# Shaping an antibody Fv against a DUF721 protein

The target is a DUF721 domain-containing protein from Actinomycetota: MKEIEDIGSIIDLVVARMDINTKLKTSGIFNHWEEIVGKEIAKRSRPDKLVHKILYISVSTSTWANELSLMSEKLIKNINSFAGEEIVGSLRFKADL

The starting Fv, numbered sequentially along each chain, is: VH: QVQLQESGPGLVKPSETLSLTCTVSGFSLSNYAMHWVRQAPGKGLEWLGVIYSKGSTYYNTPFTSRLTISVDTSKNQFSLKLSSVTAADTAVYYCARQDFGLFDHWGQGTLVTVSS VL: EIVLTQSPDFQSVTPKEKVTITCRASQSVGKNLHWYQQKPDQSPKLLIKHASTLQSGIPSRFSGSGSGTDFTLTINSLEAEDAATYYCQQGRTLPFTFGQGTKLEIK

Modelled complex:
């Protein structure tokens, strides 16, 4: 089967290459979370996933979810400036750590 | 292999518009935020603004009314226009590529002199 | 806006001595603090990224440390070719900003 690849595999490779820059920038944000948000916020939060410009963030308490929600505009600006692309349009917080 | 090159007139009259182009090679402008930075003779580096790959911009506060940055990805170029220039705008102008909040590649710089 | 203040503004140094340049941010930048070297008539050159990571091709006598608001660039045994102006830059928050620069000369 490895010598005769199907058409689906070729299409998947092309799609993966089209999205690689976005995947690298998303991975960069996740791997550098503490650098972006600072030590105290990073202790109590983790980025979970980025879907259609919505960054989902798991936080340790509902108090932290509320505090970070009030900072959403500044956080989005800092995340996007770090990435060098406007990949986040909004944040969603879940108190599930 | 990544290269950035500034081009434009070296002399601009007061009150006119300074216009520069940065031509890039070895990477796609659709994937990187691009910046303009300047340096007056004998002075430090001054950040001017950024253009994101999708065309949105952010300008440093002193320049918000005078600065326009634009991009043409099909030509591998992005540009700077600074209106209403004075002698204080005399500087070497650099274009630079962003990598996660830093500038990993810089152009050679081009001196622009504002003189009557 | 985050103001970066470097110290000293100028230093004249004997070869093979240790040189320390500091950068203080007016508010926390985490590790989003980068160092550049600029020789006369040249573009800035990236030395240290993310406070402490040495850029590829930079001699190991250069190092960086710090986090938050206080950062240090160290040249552990100065060489004549290190005569230049050094800048810190923060990349956490727009507008990005530079320190005022530190000029090193060789005695």
């Amino acid at each position: 089967m490895k010598e005769i690849e199907d058409i689906g595999s070729i299409i998947d490779l092309v799609v993966a290459r089209m999205d690689i820059n976005t995947k690298l920038k998303t991975s960069g944000i996740f791997n550098h979370w503490e650098e972006i948000v600072g030590k105290e916020i990073a202790k109590r939060s983790r980025p979970d996933k980025l879907v259609h410009k919505i960054l989902y963030i798991s936080v340790s308490t509902s108090t932290w979810a509320n505090e970070l929600s009030l900072m959403s505009e500044k956080l989005i600006k800092n995340i996007n400036s770090f990435a060098g692309e406007e990949i986040v349009g909004s944040l969603r917080f879940k108190a599930d750590l | 292999q990544v290269q950035l090159q500034e081009s434009g007139p070296g002399l601009v009259k007061p009150s006119e518009t300074l216009s520069l182009t940065c031509t890039v090679s070895g990477f796609s402008l659709s994937n990187y935020a691009m910046h303009w930075v300047r340096q007056a003779p004998g002075k430090g580096l001054e950040w001017l603004g950024v253009i994101y790959s999708k065309g949105s911009t952010y300008y440093n506060t002193p320049f918000t009314s005078r600065l326009t940055i634009s991009v043409d990805t099909s030509k591998n170029q992005f540009s700077l226009k600074l209106s209403s220039v004075t002698a204080a705008d005399t500087a070497v102008y650099y274009c630079a590529r962003q990598d996660f909040g830093l500038f990993d590649h810089w152009g050679q710089g081009t001196l622009v002199t504002v003189s009557s | 806006e985050i103001v970066l203040t470097q110290s000293p503004d100028f230093q004249s140094v004997t070869p093979k001595e240790k040189v320390t340049i500091t950068c203080r941010a007016s508010q926390s930048v985490g590790k989003n603090l980068h160092w550049y070297q600029q020789k006369p008539d040249q573009s800035p050159k990236l030395l240290i990224k993310h406070a402490s990571t040495l850029q590829s091709g930079i001699p190991s006598r250069f190092s960086g440390s710090g986090s938050g608001t206080d950062f240090t660039l160290t040249i552990n045994s100065l060489e004549a070719e290190d005569a230049a102006t050094y800048y810190c830059q923060q990349g956490r928050t727009l507008p990005f900003t530079f320190g005022q620069g530190t000029k090193l000369e060789i005695k």

Every structure and binding effect described here is computed, and none is measured.

## The CDR3 loops and CDR-H2

What do the light-chain mutations L:Arg92Met and L:Leu94Glu do in CDR-L3? Together they are predicted to diminish binding. Neither the starting design nor this variant docks convincingly, so contacts cannot explain why. The start remains the template, the best design so far.

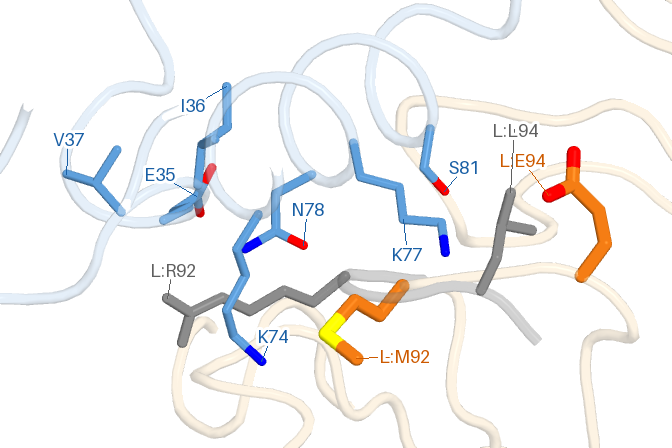
L:Arg92Met and L:Leu94Glu near target Ile36, Asn78 and Ser81, with old side chains gray, new ones orange and target residues blue. Each close-up shows one of several predicted models, with close polar atoms joined by dashes; a bond that most other predictions lack is treated as absent in the text.

How about H:Lys54Arg in heavy-chain CDR-H2, with H:Phe100Arg in CDR-H3? The predicted effect is negative. There is still no reliable complex to inspect, and the two arginines cannot be judged separately.

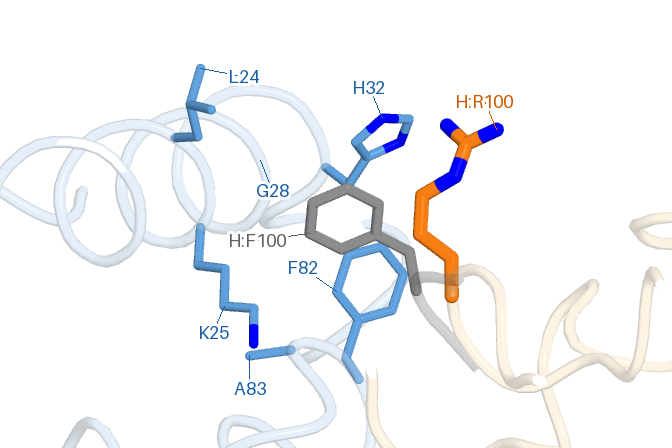
H:Phe100Arg with target Lys25, Gly28, His32 and Phe82.

Does H:Gly101Ala in CDR-H3 make a difference? It is predicted to boost binding, and the variant becomes the template. The Fv now adopts a well-defined position, with the alanine against target Phe82. The added methyl group probably supplies hydrophobic contact, and replacing glycine may also steady the loop.

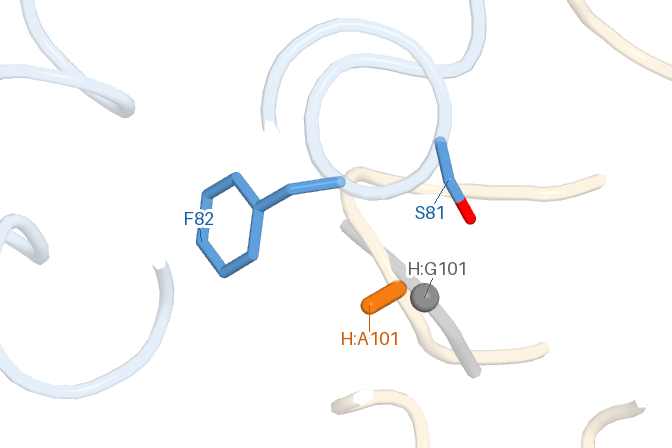
H:Gly101Ala beside target Ser81 and Phe82.

What follows from L:Thr93Asp in CDR-L3? The predicted effect is positive, and the mutation is kept. Threonine only grazes target Asn78, whereas aspartate hydrogen-bonds to it and forms a salt bridge with target Lys74. This pairing seems to outweigh the loss of L:Arg92's hydrogen bond to the target's Ile36 backbone.

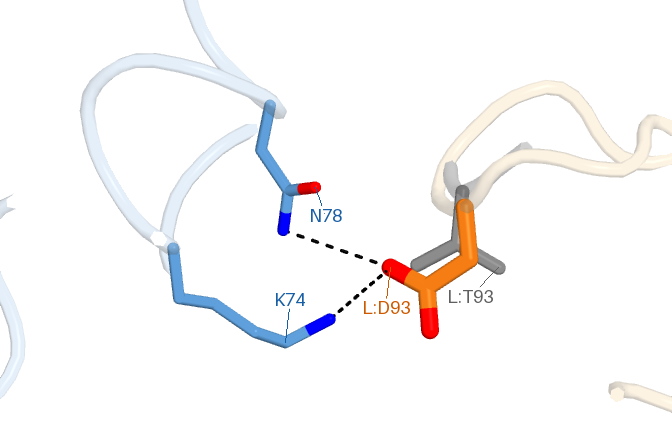
L:Thr93Asp with target Lys74 and Asn78.

## CDR-H2 and the light-chain loops

How does H:Tyr52Arg in CDR-H2 fare alongside L:Arg92His? The pair is predicted to diminish binding sharply. In the template, the tyrosine rests on target Gly84, while the arginine brushes target Glu35, Ile36 and Asn78. The variant has no dependable placement, and either mutation could be responsible.

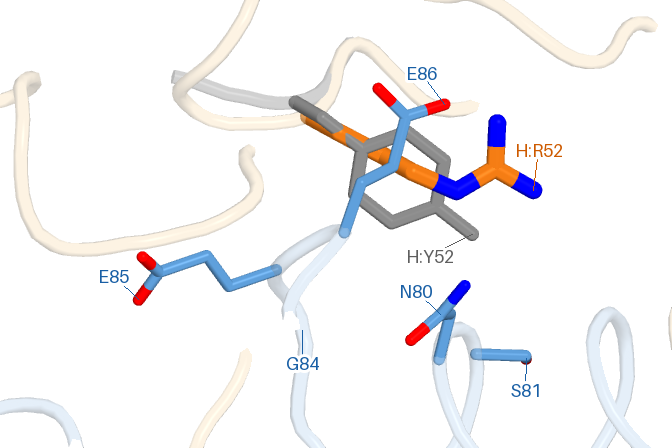
H:Tyr52Arg laid onto the earlier design's pose, near target Gly84, Glu85 and Glu86.

And H:Tyr52Trp alone? Its predicted effect is strongly negative. Tyrosine's contact with target Gly84 gives way to an uncertain docking of the whole Fv. Being aromatic is apparently not enough here, and the larger indole may fit poorly against the backbone that glycine leaves exposed.

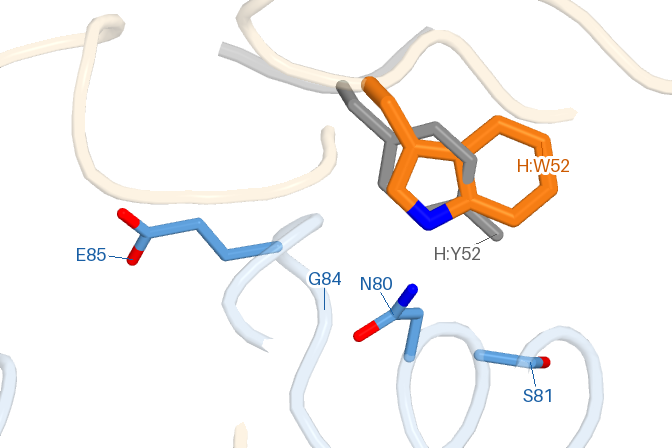
H:Tyr52Trp with target Asn80, Ser81, Gly84 and Glu85.

What if L:Asn32Glu in CDR-L1 accompanies L:Arg92Gln? Predicted binding diminishes steeply. The template's asparagine lies against target Glu35 and shares a backbone hydrogen bond with it, but the variant cannot be placed reliably. Repulsion between the glutamates is plausible, although losing the arginine may also matter.

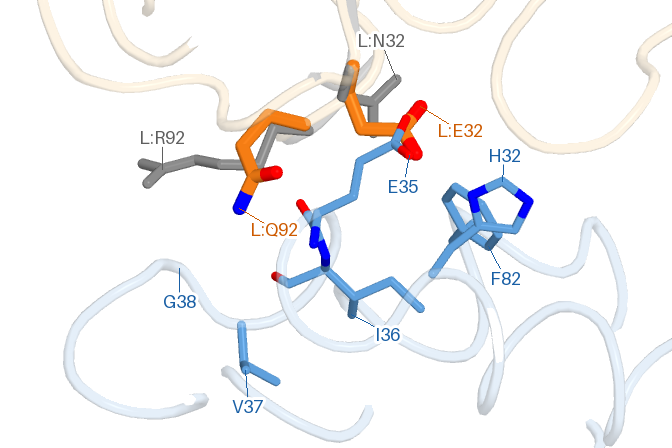
L:Arg92Gln and L:Asn32Glu laid onto the earlier design's pose, near target His32, Glu35 and Ile36.

## CDR-L1 and CDR-H3

What does L:Gly30Ser bring to CDR-L1? It is predicted to boost binding and joins the template. Glycine has no consistent partner, while serine sits against target Glu35, where a small polar group plausibly suits the acidic surface. Elsewhere, L:His50 gains contact with the same glutamate, and H:Tyr58 loses its contact with target Lys77.

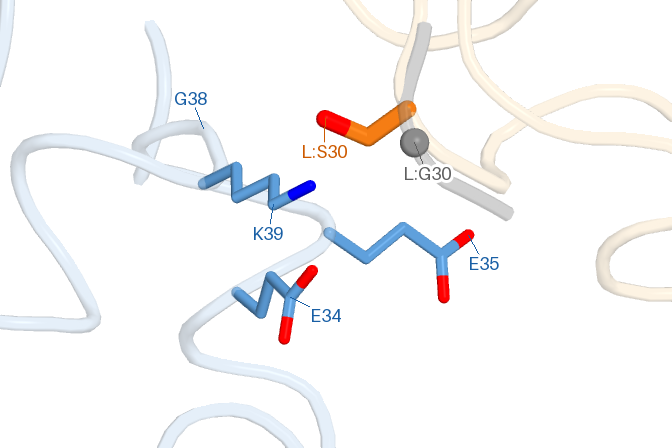
L:Gly30Ser beside target Glu34, Glu35, Gly38 and Lys39.

How do H:Phe100Val and L:Asn32Arg behave together? They have a large negative predicted effect. Beforehand, the phenylalanine nestles against target Lys25, Gly28 and Phe82, and the asparagine against target Glu35. Afterwards, no convincing complex emerges. Valine may be too short, or arginine too bulky despite its complementary charge.

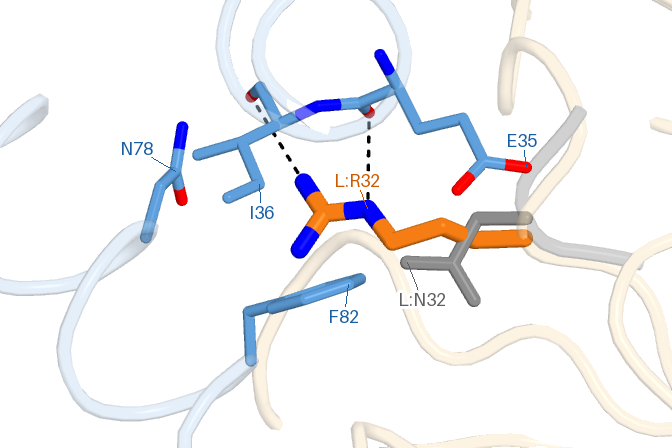
L:Asn32Arg with target Glu35, Ile36, Asn78 and Phe82.

Does L:Lys31Asn in CDR-L1 shift anything? Predicted binding is essentially unchanged, so the template keeps lysine. Asparagine meets target Glu35 more fully than lysine does, and L:Arg92 regains its hydrogen bond to the target's Ile36 backbone. Perhaps losing a positive charge near the glutamate offsets those gains.

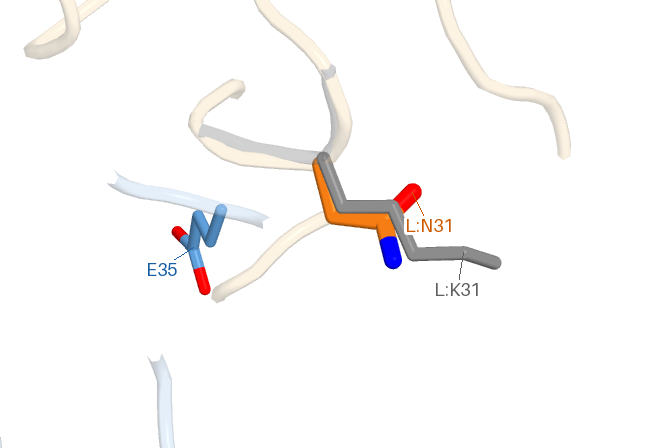
L:Lys31Asn next to target Glu35.

## CDR-H1 and the light-chain loops

What happens with H:Asn31Ser in CDR-H1 plus L:Ser30Gly? This variant is predicted to diminish binding greatly. H:Ser31 preserves the backbone hydrogen bond to target Lys25 but lacks asparagine's contact with target Asn21. L:Gly30 lets go of target Glu35, while H:Tyr58 returns to target Lys77. The earlier comparison of glycine and serine suggests that the reversion explains at least part of the loss.

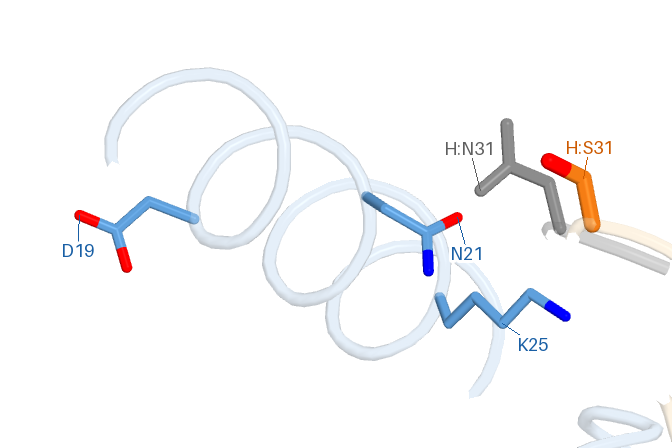
H:Asn31Ser with target Asp19, Asn21 and Lys25.

Where does L:Asp93Gly in CDR-L3 lead? The predicted effect is heavily negative. The salt bridge to target Lys74 and the hydrogen bond to target Asn78 vanish, and L:Ser30 loses contact with target Glu35. L:Arg92 recovers its bond to the target's Ile36 backbone, which apparently cannot compensate. This single mutation points to the aspartate as an anchor.

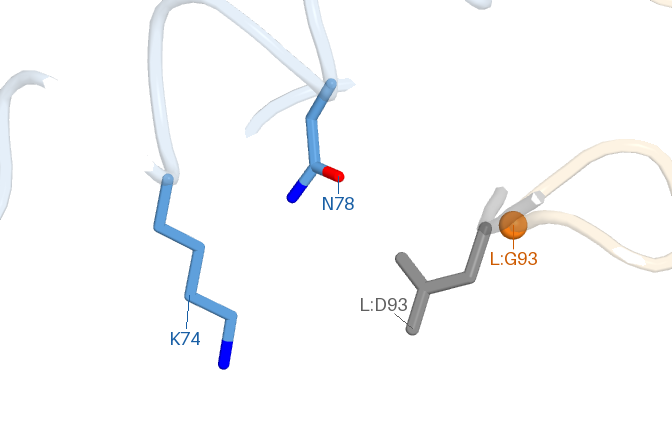
L:Asp93Gly beside target Lys74 and Asn78.

What about H:Asn31Thr with L:Ser30Asp? Binding is predicted to diminish severely. Threonine retains asparagine's contacts with target Asn21 and Lys25, and L:Arg92 again bonds to the target's Ile36 backbone. Aspartate touches target Glu35 as serine does, but also brings its negative charge close to target Glu34. Repulsion is the likeliest explanation, though neither mutation is tested alone.

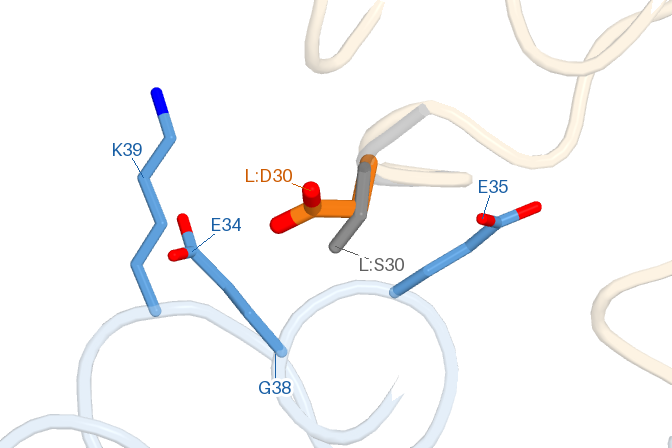
L:Ser30Asp near target Glu34, Glu35, Gly38 and Lys39.

## Around CDR-H3

How does the interface respond to H:Phe100Trp? The predicted effect is strongly negative. Phenylalanine fits against target Lys25, Gly28 and Phe82, whereas tryptophan leaves the Fv without a clear binding position. The fused rings may be too large for this space on the target's helices.

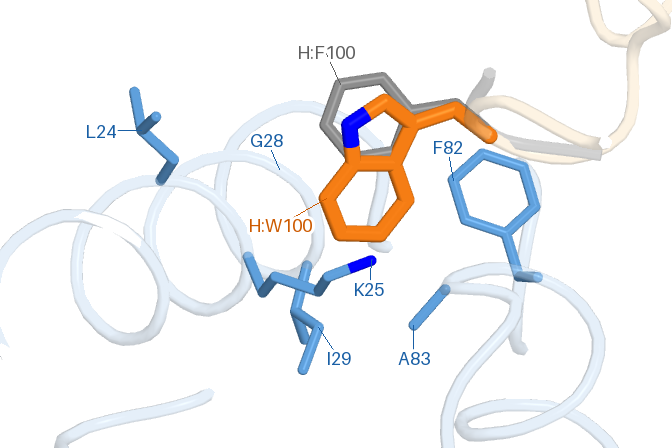
H:Phe100Trp with target Lys25, Gly28, Ile29 and Phe82.

And H:Phe100Tyr combined with L:Asn32Ser? The pair is predicted to boost binding, and both enter the template. Tyrosine keeps the contacts with target Gly28 and Phe82, trading target Lys25 for His32. Serine stays against target Glu35 and adds a hydrogen bond to it. L:Arg92 regains its bond to the target's Ile36 backbone, while target Phe82 loses its backbone hydrogen bond with H:Ala101 and its contact with L:His50. A similarly sized ring and a compact hydroxyl donor both look suitable, but the credit cannot be divided.

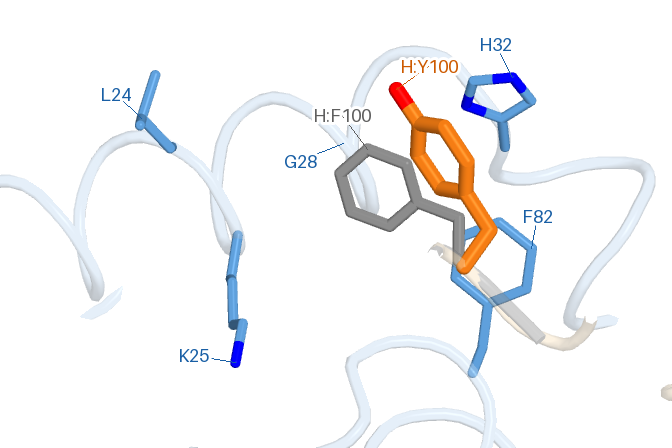
H:Phe100Tyr among target Lys25, Gly28, His32 and Phe82.

## Across the heavy-chain loops

What comes of H:Asn31Tyr with H:Tyr52Thr? Predicted binding diminishes drastically. The template's asparagine engages target Asn21 and Lys25, and its tyrosine covers target Gly84 and Glu86. The variant's docking is unresolved, perhaps because of added bulk in CDR-H1 or the missing ring in CDR-H2.

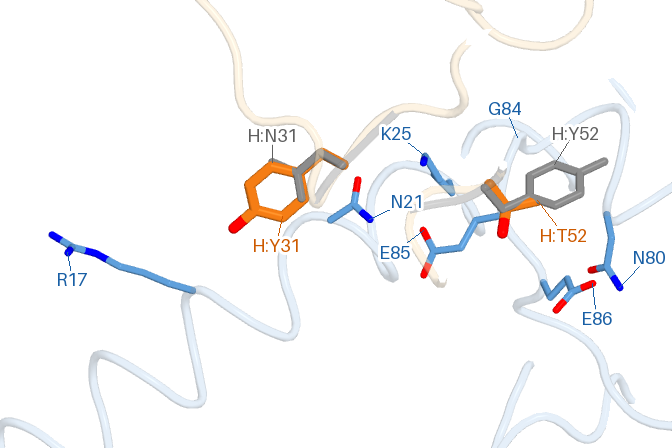
H:Tyr52Thr and H:Asn31Tyr laid onto the earlier design's pose, near target Asn21, Lys25, Gly84 and Glu86.

How does H:Tyr52Phe fare with H:Gln98Asn in CDR-H3? The predicted effect is negative by a wide margin, and the Fv docks differently. Phenylalanine meets target Ile20, Lys23 and Leu24 in place of Gly84 and Glu86. Glutamine's hydrogen bond to the target's Ser81 backbone is gone, and asparagine instead lies against target Leu24, bonding to its backbone and to target Ser27. The tyrosine hydroxyl, glutamine's reach or both may help hold the template's orientation.

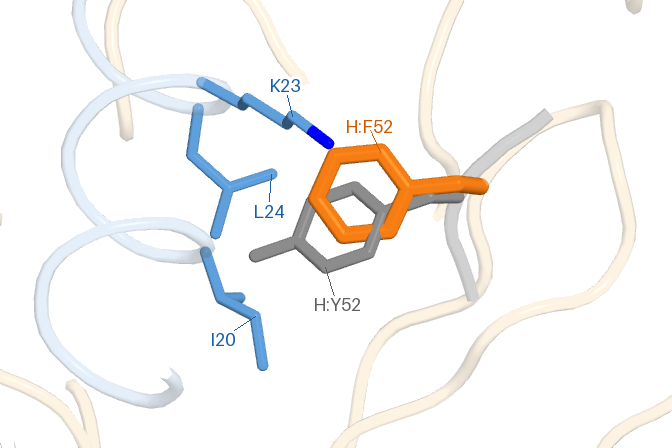
H:Tyr52Phe with the old binder laid onto the new pose, near target Ile20, Lys23 and Leu24.

## What this target wants

The best design carries H:Phe100Tyr, H:Gly101Ala, L:Gly30Ser, L:Asn32Ser and L:Thr93Asp. Its interface is confidently modelled, and its predicted binding is far better than the start's.

Its sequence is: VH: QVQLQESGPGLVKPSETLSLTCTVSGFSLSNYAMHWVRQAPGKGLEWLGVIYSKGSTYYNTPFTSRLTISVDTSKNQFSLKLSSVTAADTAVYYCARQDYALFDHWGQGTLVTVSS VL: EIVLTQSPDFQSVTPKEKVTITCRASQSVSKSLHWYQQKPDQSPKLLIKHASTLQSGIPSRFSGSGSGTDFTLTINSLEAEDAATYYCQQGRDLPFTFGQGTKLEIK

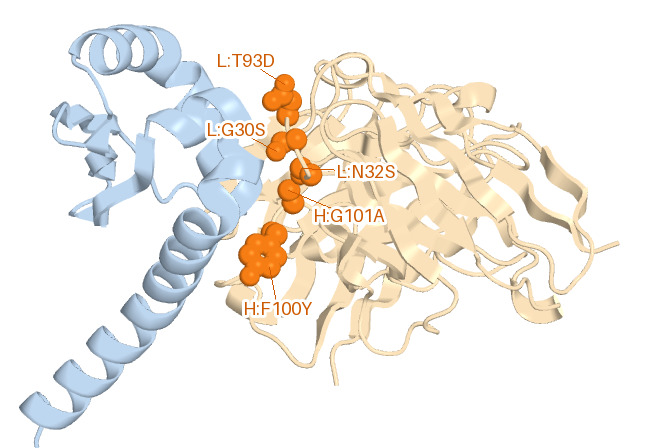
The whole final complex, with the target pale blue, the binder pale orange and side chains that differ from the start as orange spheres.

On the heavy chain, the predictions favor a small hydrophobic side chain at H:Ala101 and a single aromatic ring at H:Tyr100, both against target Phe82. They also favor keeping H:Tyr52 over target Gly84 and Glu86. Support for H:Asn31 near target Asn21 and Lys25, and for H:Gln98 at target Ser81, comes only from paired mutations.

On the light chain, they favor the carboxylate of L:Asp93 facing target Lys74 and Asn78, and small, neutral, polar side chains at L:Ser30 and L:Ser32, which in the best design hydrogen-bond to the target's Glu34 backbone and Glu35, respectively. L:Arg92, which bonds to the target's backbone at Ile36 and Val37, looks worth keeping, though it is never mutated alone.

The predictions argue most directly against tryptophan in place of H:Tyr52 or H:Phe100, and against stripping the side chain from L:Asp93. With less certainty, they also disfavor an acid in place of L:Ser30 and a long charged side chain of either sign in place of L:Ser32.